# A nanobody against the ENTH domain of Arabidopsis At1g14910

The nanobody covers a mostly helical surface on the ENTH domain of At1g14910, a putative clathrin assembly protein from Arabidopsis thaliana. Aromatic and leucine side chains make up much of this patch, with charged residues and a short loop alongside. All structures and binding outcomes described here come from computation, and none has been measured.

Target sequence: RVNSDYAELDVAIVKATNHVECPPKDRHLRKIFLATSAIRPRADVAYCIHALSRRLHKTRNWTVALKALLVIHRLLRDGDPTFREELLNFSQKGRIMQISNFKDDSSPVAWDCSGWVRTYALFLEERLECFRVLKYDI

Starting nanobody: EVQLVESGGGLVQPGGSLTLSCAASGFTFSSLYMAWYRQAPGKKRELVAYIDTDGGTLYMKSVKGRFTISRDNAKNSVYLQMNSLRAEDTAVYYCAALDIERIKGYWGQGTLVTVSS

Predicted complex (target, then binder):
Amino acid sequence: RVNSDYAELDVAIVKATNHVECPPKDRHLRKIFLATSAIRPRADVAYCIHALSRRLHKTRNWTVALKALLVIHRLLRDGDPTFREELLNFSQKGRIMQISNFKDDSSPVAWDCSGWVRTYALFLEERLECFRVLKYDI
Amino acid sequence: EVQLVESGGGLVQPGGSLTLSCAASGFTFSSLYMAWYRQAPGKKRELVAYIDTDGGTLYMKSVKGRFTISRDNAKNSVYLQMNSLRAEDTAVYYCAALDIERIKGYWGQGTLVTVSS
Repeated sequence: RVNSDYAELDVAIVKATNHVECPPKDRHLRKIFLATSAIRPRADVAYCIHALSRRLHKTRNWTVALKALLVIHRLLRDGDPTFREELLNFSQKGRIMQISNFKDDSSPVAWDCSGWVRTYALFLEERLECFRVLKYDI
Repeated sequence: EVQLVESGGGLVQPGGSLTLSCAASGFTFSSLYMAWYRQAPGKKRELVAYIDTDGGTLYMKSVKGRFTISRDNAKNSVYLQMNSLRAEDTAVYYCAALDIERIKGYWGQGTLVTVSS
């Protein structure tokens, strides 16, 4: 059990945020949702947040970055409140979607799409900060 | 064939108002994230305003309170209402779309807004 829980989650995150230009597939999202549910230890939820943050910050590919943000957004909208609580706790240590310098310069199209990645990340950070200040559900 | 077409640009005096429009075709418009960007001469293209599929918005600091982004899903259009215009708002304004079903970004050709006495 020790290695298999995180191994399955790591694979689901990679497959949900791969370079293929299509939305994250529901079967991968479901595994991520289950791993971040209220029945899971908070350490598992924290691991998921760290894994998504690593994926987002390490990639130079705009599709991977955008899909990582889409997964985070889906978890905030449709996931268990424990995900949002853990994300807020981690954001006290620094902004986990701070990617204002993101660039994919592999092509003119990728360069233009990098602007969308930065815009979408900024939007999600602003909504999370608004929730912290106003204590609204997202 | 997907297309974004801006209109409504022109010359306006400081303090004036202008409405930009962007018609989108070839999309499932209700699934698009929409934005307006602008590029002033000699400057980088920058976000002006953004609107998501649910009507959530984001504005750059210098336009907040003066500009309003809106969308009309029945007309497949997004709008930028620009009030209290200043010389620094002079730029080419671009309509942009992010299609989350295709995981693809699109840009229009731009419309020039000149704010001058």

Numbering runs sequentially along each chain and follows no antibody scheme. At the start, binder Tyr33, Ala35, Tyr50, Ala96 and Leu98 gather around target Trp116. Binder Ile103 lies against the target loop from Glu21 to Pro23, while binder Arg45 and Asp52 form salt bridges with target Asp112 and Arg127, respectively. Every mutation is in the binder, and each design is built on and compared with the baseline, the best design so far.

## The aromatic patch and its surroundings

The first design combines Y33S in CDR1 with E101G and R102L in CDR3, and it ranks worse. Binder Tyr33 rests against target Trp116 and Tyr120, whereas serine only grazes Trp116. Both CDR3 positions stay marginal to the target loop, and binder Asp52 loses its salt bridge. Lost aromatic packing is a plausible cause, though the mutations cannot be separated.

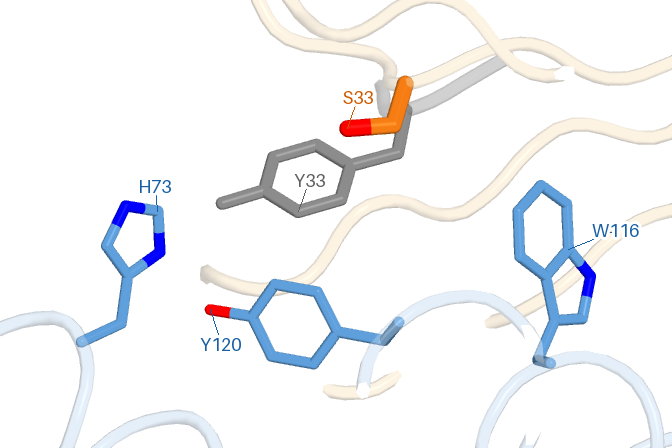
Y33S beside target His73, Trp116 and Tyr120, with the old side chain in gray, the new one in orange and target residues in blue. Here and below, any dashes link polar atoms that lie close in one sampled model; the description keeps to bonds found in a majority of the models.

Y33T alone is predicted to bind more weakly. Threonine keeps contact with target Trp116 but does not reach Tyr120, and binder Tyr37 loses its hydrogen bonds to target Gly115 and Thr119. New contacts elsewhere, including a salt bridge from binder Asp54 to target Arg127, apparently do not compensate.

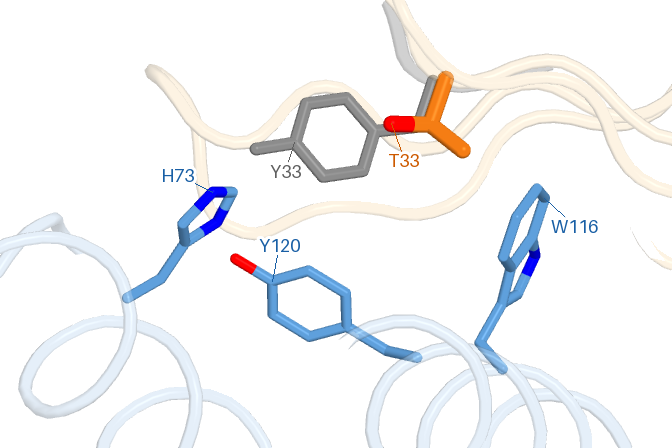
Y33T with target His73, Trp116 and Tyr120.

With D54W and G56I in CDR2 and A96M in CDR3, computed binding goes down sharply. Binder Asp54 and Gly56 have little or no contact in the baseline, while Ala96 sits against target Trp116. The mutant cannot be placed reliably on the target, so crowding by the larger side chains is only a guess.

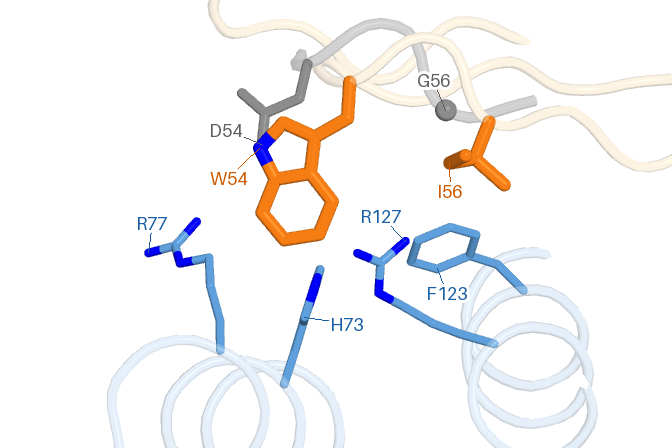
D54W and G56I with target His73, Arg77, Phe123 and Arg127.

Y33R, together with R102A and G105P in CDR3, ranks better. Binder Arg33 keeps the packing against target Tyr120 and hydrogen bonds to both it and His73, although it approaches the like charge of target Arg77. Proline settles against target Cys113, which glycine only brushes, and binder position 102 remains peripheral. Either the polar contacts or the added packing could explain the gain. All three mutations enter the baseline.

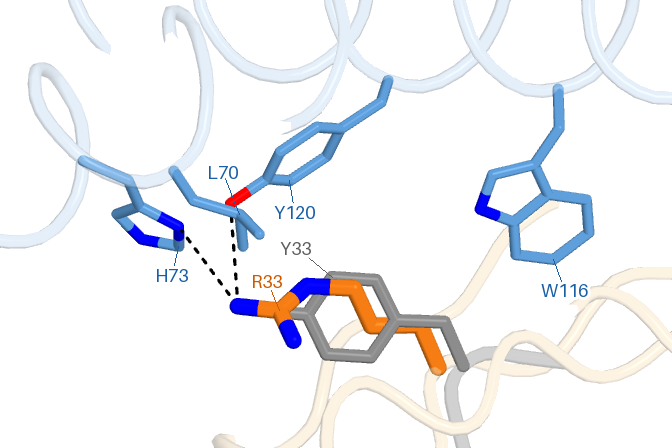
Y33R with target Leu70, His73, Trp116 and Tyr120.

## The target loop and the flanking helices

I103N, in CDR3, is predicted to bind more weakly. Isoleucine covers target Glu21, Cys22, Pro23 and Trp62, while asparagine retains only Glu21 and Trp62. A polar amide probably suits the nonpolar cysteine and proline surface less well than a branched hydrocarbon does.

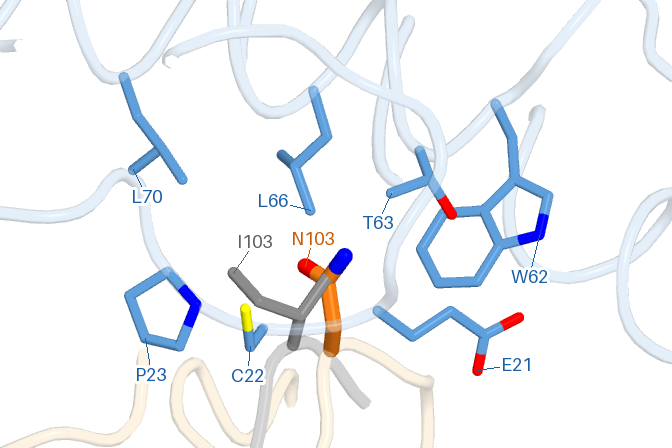
I103N with target Glu21, Cys22, Pro23, Trp62 and Leu66.

The combination of A35L, L58W and I100F ranks far worse. In the baseline, binder Ala35 meets target Trp116, binder Leu58 meets target Leu122 and Phe123, and binder Ile100 meets target Leu70. Each mutation enlarges a side chain already in contact, which may overfill the interface, but there is no dependable model of the complex to show where.

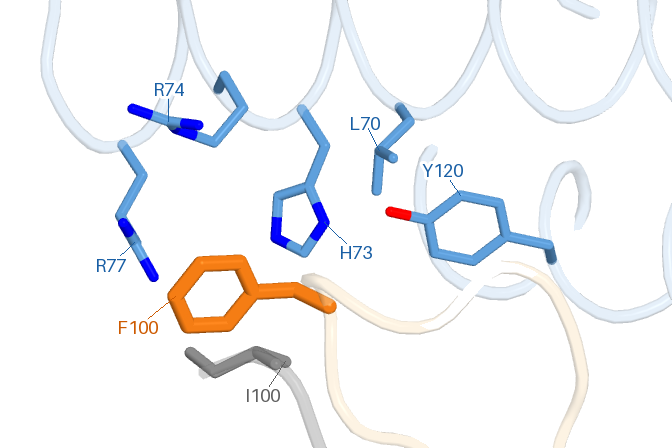
I100F, with the old binder laid onto the new pose, near target Leu70, His73, Arg74, Arg77 and Tyr120.

T28A, T53I and D99N change one residue in each CDR, and computed binding goes down. None of the original residues holds a steady contact, and of the replacements only Ile53 skims the target, at Arg77. Binder Arg33 loses its hydrogen bond to target Tyr120 but gains packing with Trp116, so the contacts offer no clear explanation.

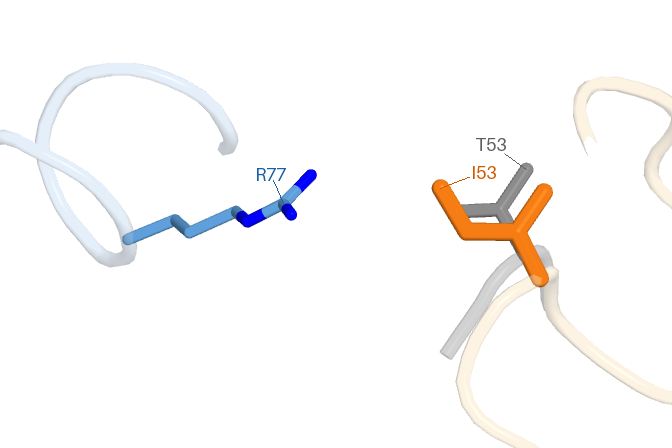
T53I beside target Arg77.

## CDR1 and CDR3 around target Trp116

R33V leaves computed binding about the same, and arginine stays in the baseline. Valine gives up the hydrogen bonds to target His73 and Tyr120, but it lies against Trp116 and removes the positive charge near Arg77. These effects may roughly cancel.

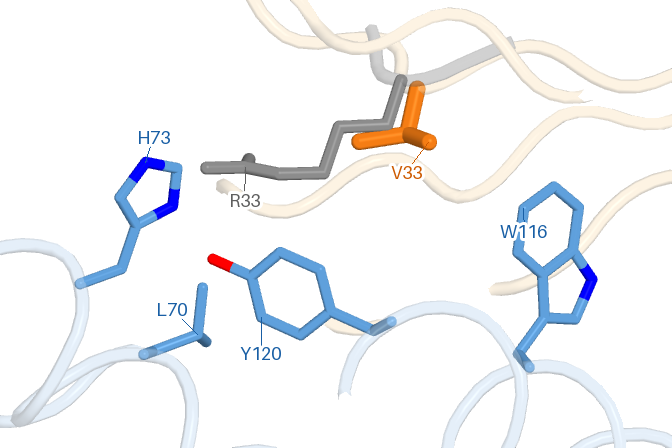
R33V with target Leu70, His73, Trp116 and Tyr120.

R33Q is predicted to bind more tightly and is carried forward. Like valine, glutamine is neutral near target Arg77 and contacts Trp116, but it also hydrogen bonds to that tryptophan, which may be its advantage. Framework contacts shift too: binder Tyr37 trades its hydrogen bond with target Thr119 for one with the backbone of Asp112, and binder Lys44 meets target Trp111.

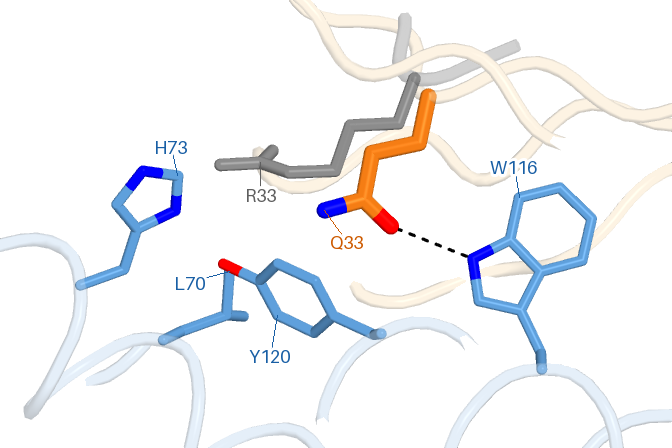
R33Q with target Leu70, His73, Trp116 and Tyr120.

A design with T57Y in CDR2 and A96V and L98W in CDR3 ranks far worse. Binder Tyr57 finds no lasting contact, Val96 still meets target Trp116, and binder Trp98 adds target Tyr120 to the partners that leucine has. However, binder Gln33 loses its hydrogen bond to target Trp116, and binder Ala35 loses its packing there. The extra CDR3 bulk may push CDR1 out of its fit.

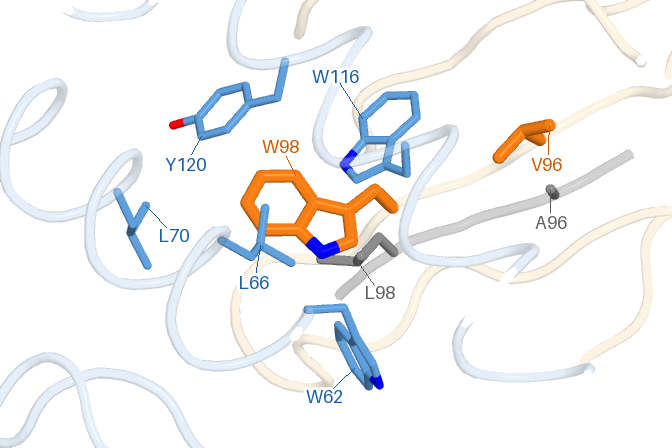
L98W and A96V with target Trp62, Leu66, Leu70, Trp116 and Tyr120.

Y50I, A97I and I103Y together are predicted to bind much more weakly. In the baseline, binder Tyr50 in CDR2 spans target Trp116, Thr119 and Phe123, and binder Ile103 spans the target loop, Trp62 and Leu66. Binder Ala97 makes only a glancing contact. Reshaping these broad contacts could be costly, but the mutant's placement is too uncertain to assign a cause.

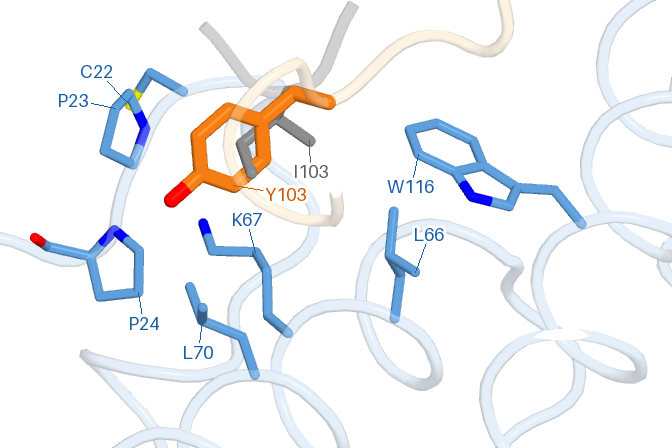
I103Y with target Cys22, Pro23, Leu66, Leu70 and Trp116.

With T28A, Q33R and K104R, computed binding goes down. Binder positions 28 and 104 make no steady contact before or after. Restoring arginine at position 33 removes the hydrogen bond and packing with target Trp116 and returns a positive charge to the vicinity of Arg77. That is the likeliest cause, since it mirrors the result of R33Q alone.

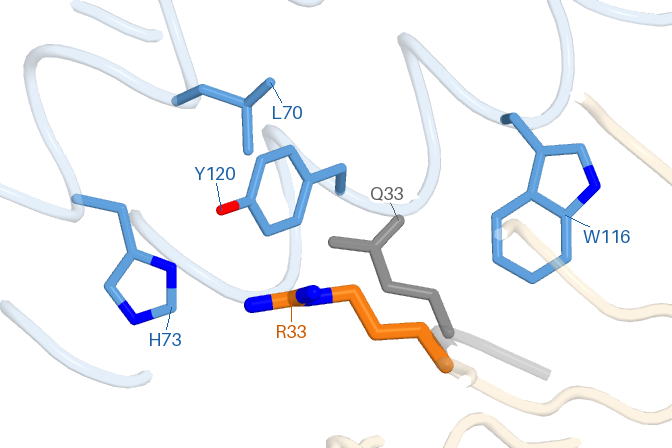
Q33R with target Leu70, His73, Trp116 and Tyr120.

## The edges near target Arg127 and Asp112

G56S in CDR2 ranks about level with the baseline and is not kept. Glycine hardly reaches target Phe123, whereas serine rests on it and hydrogen bonds to target Arg127. Binder Tyr37 and Lys44 meanwhile lose contacts with target Asp112 and Trp111, respectively, which may offset the gain.

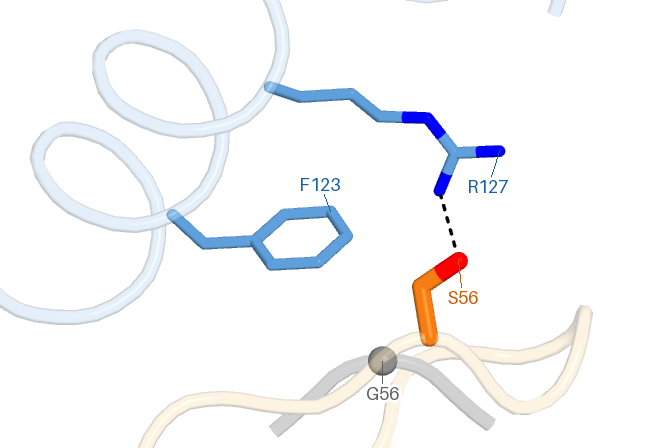
G56S with target Phe123 and Arg127.

M34T in CDR1, with E101S and P105L in CDR3, is predicted to bind more tightly, and all three join the baseline. Binder positions 34 and 101 still only brush the target. Proline at position 105 contacts target Trp62 and Cys113, while leucine covers Asp112, Cys113 and Trp116. Added nonpolar packing on that central tryptophan is a reasonable explanation, although no design tests P105L alone.

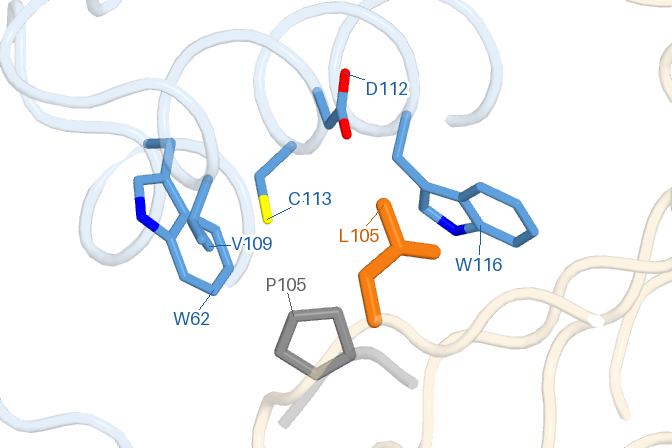
P105L with target Trp62, Val109, Asp112, Cys113 and Trp116.

G56N makes little difference to computed binding, so glycine remains. Asparagine lies against target Phe123 and Arg127 and hydrogen bonds to the latter. However, the salt bridges from binder Asp54 to target Arg127 and from binder Arg45 to target Asp112 disappear. As with serine, local gains come with losses elsewhere.

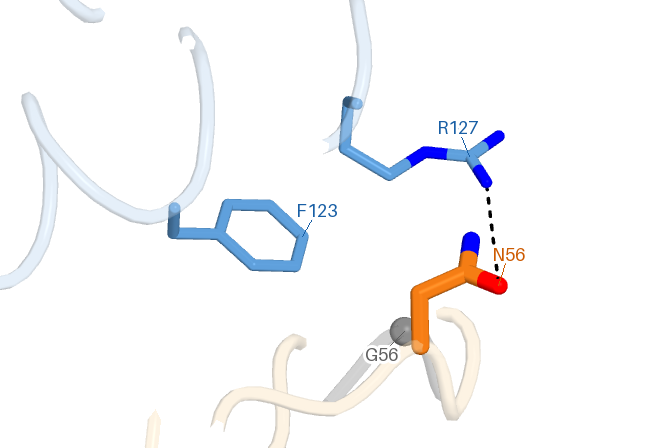
G56N with target Phe123 and Arg127.

## The interface as a whole

The best design carries Y33Q, M34T, E101S, R102A and G105L relative to the starting nanobody. It ranks far better than the start, and its interface is modelled with confidence.

Final nanobody: EVQLVESGGGLVQPGGSLTLSCAASGFTFSSLQTAWYRQAPGKKRELVAYIDTDGGTLYMKSVKGRFTISRDNAKNSVYLQMNSLRAEDTAVYYCAALDISAIKLYWGQGTLVTVSS

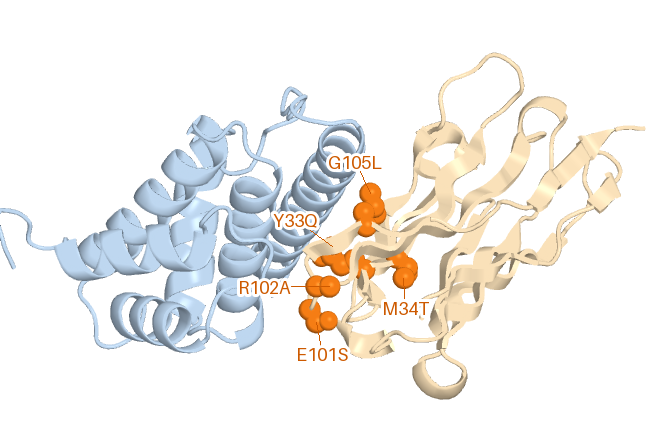
The whole final complex, with the target in pale blue, the binder in pale orange and side chains that differ from the start as orange spheres.

The predictions favor a binder that closely surrounds target Trp116. Binder Gln33 supplies packing and a hydrogen bond, Ala35 and Ala96 provide small contacting side chains, Tyr37 and Tyr50 add aromatic surface, and Leu98 and Leu105 add aliphatic surface. At position 33, neutral glutamine outranks arginine, which sits near target Arg77. Size alone does not explain that position, since threonine falls below tyrosine while valine matches arginine in a different background.

Further out, the predictions favor nonpolar isoleucine over asparagine at binder position 103, against the target loop. Binder Ile100 covers target Leu70, and binder Leu47 and Leu58 lie along the target helix from Thr119 to Glu126. Binder Arg45 and Asp54 complement the charges of target Asp112 and Arg127, while an extra hydrogen bond from binder position 56 brings no net predicted benefit.

The main thing to avoid is adding bulk at several positions at once. Every design that enlarges binder Ala35, Ala96 or Ala97 ranks far worse, though always alongside other mutations. On that evidence, the predictions favor keeping these positions small, position 103 aliphatic, and position 33 neutral and able to hydrogen bond to target Trp116.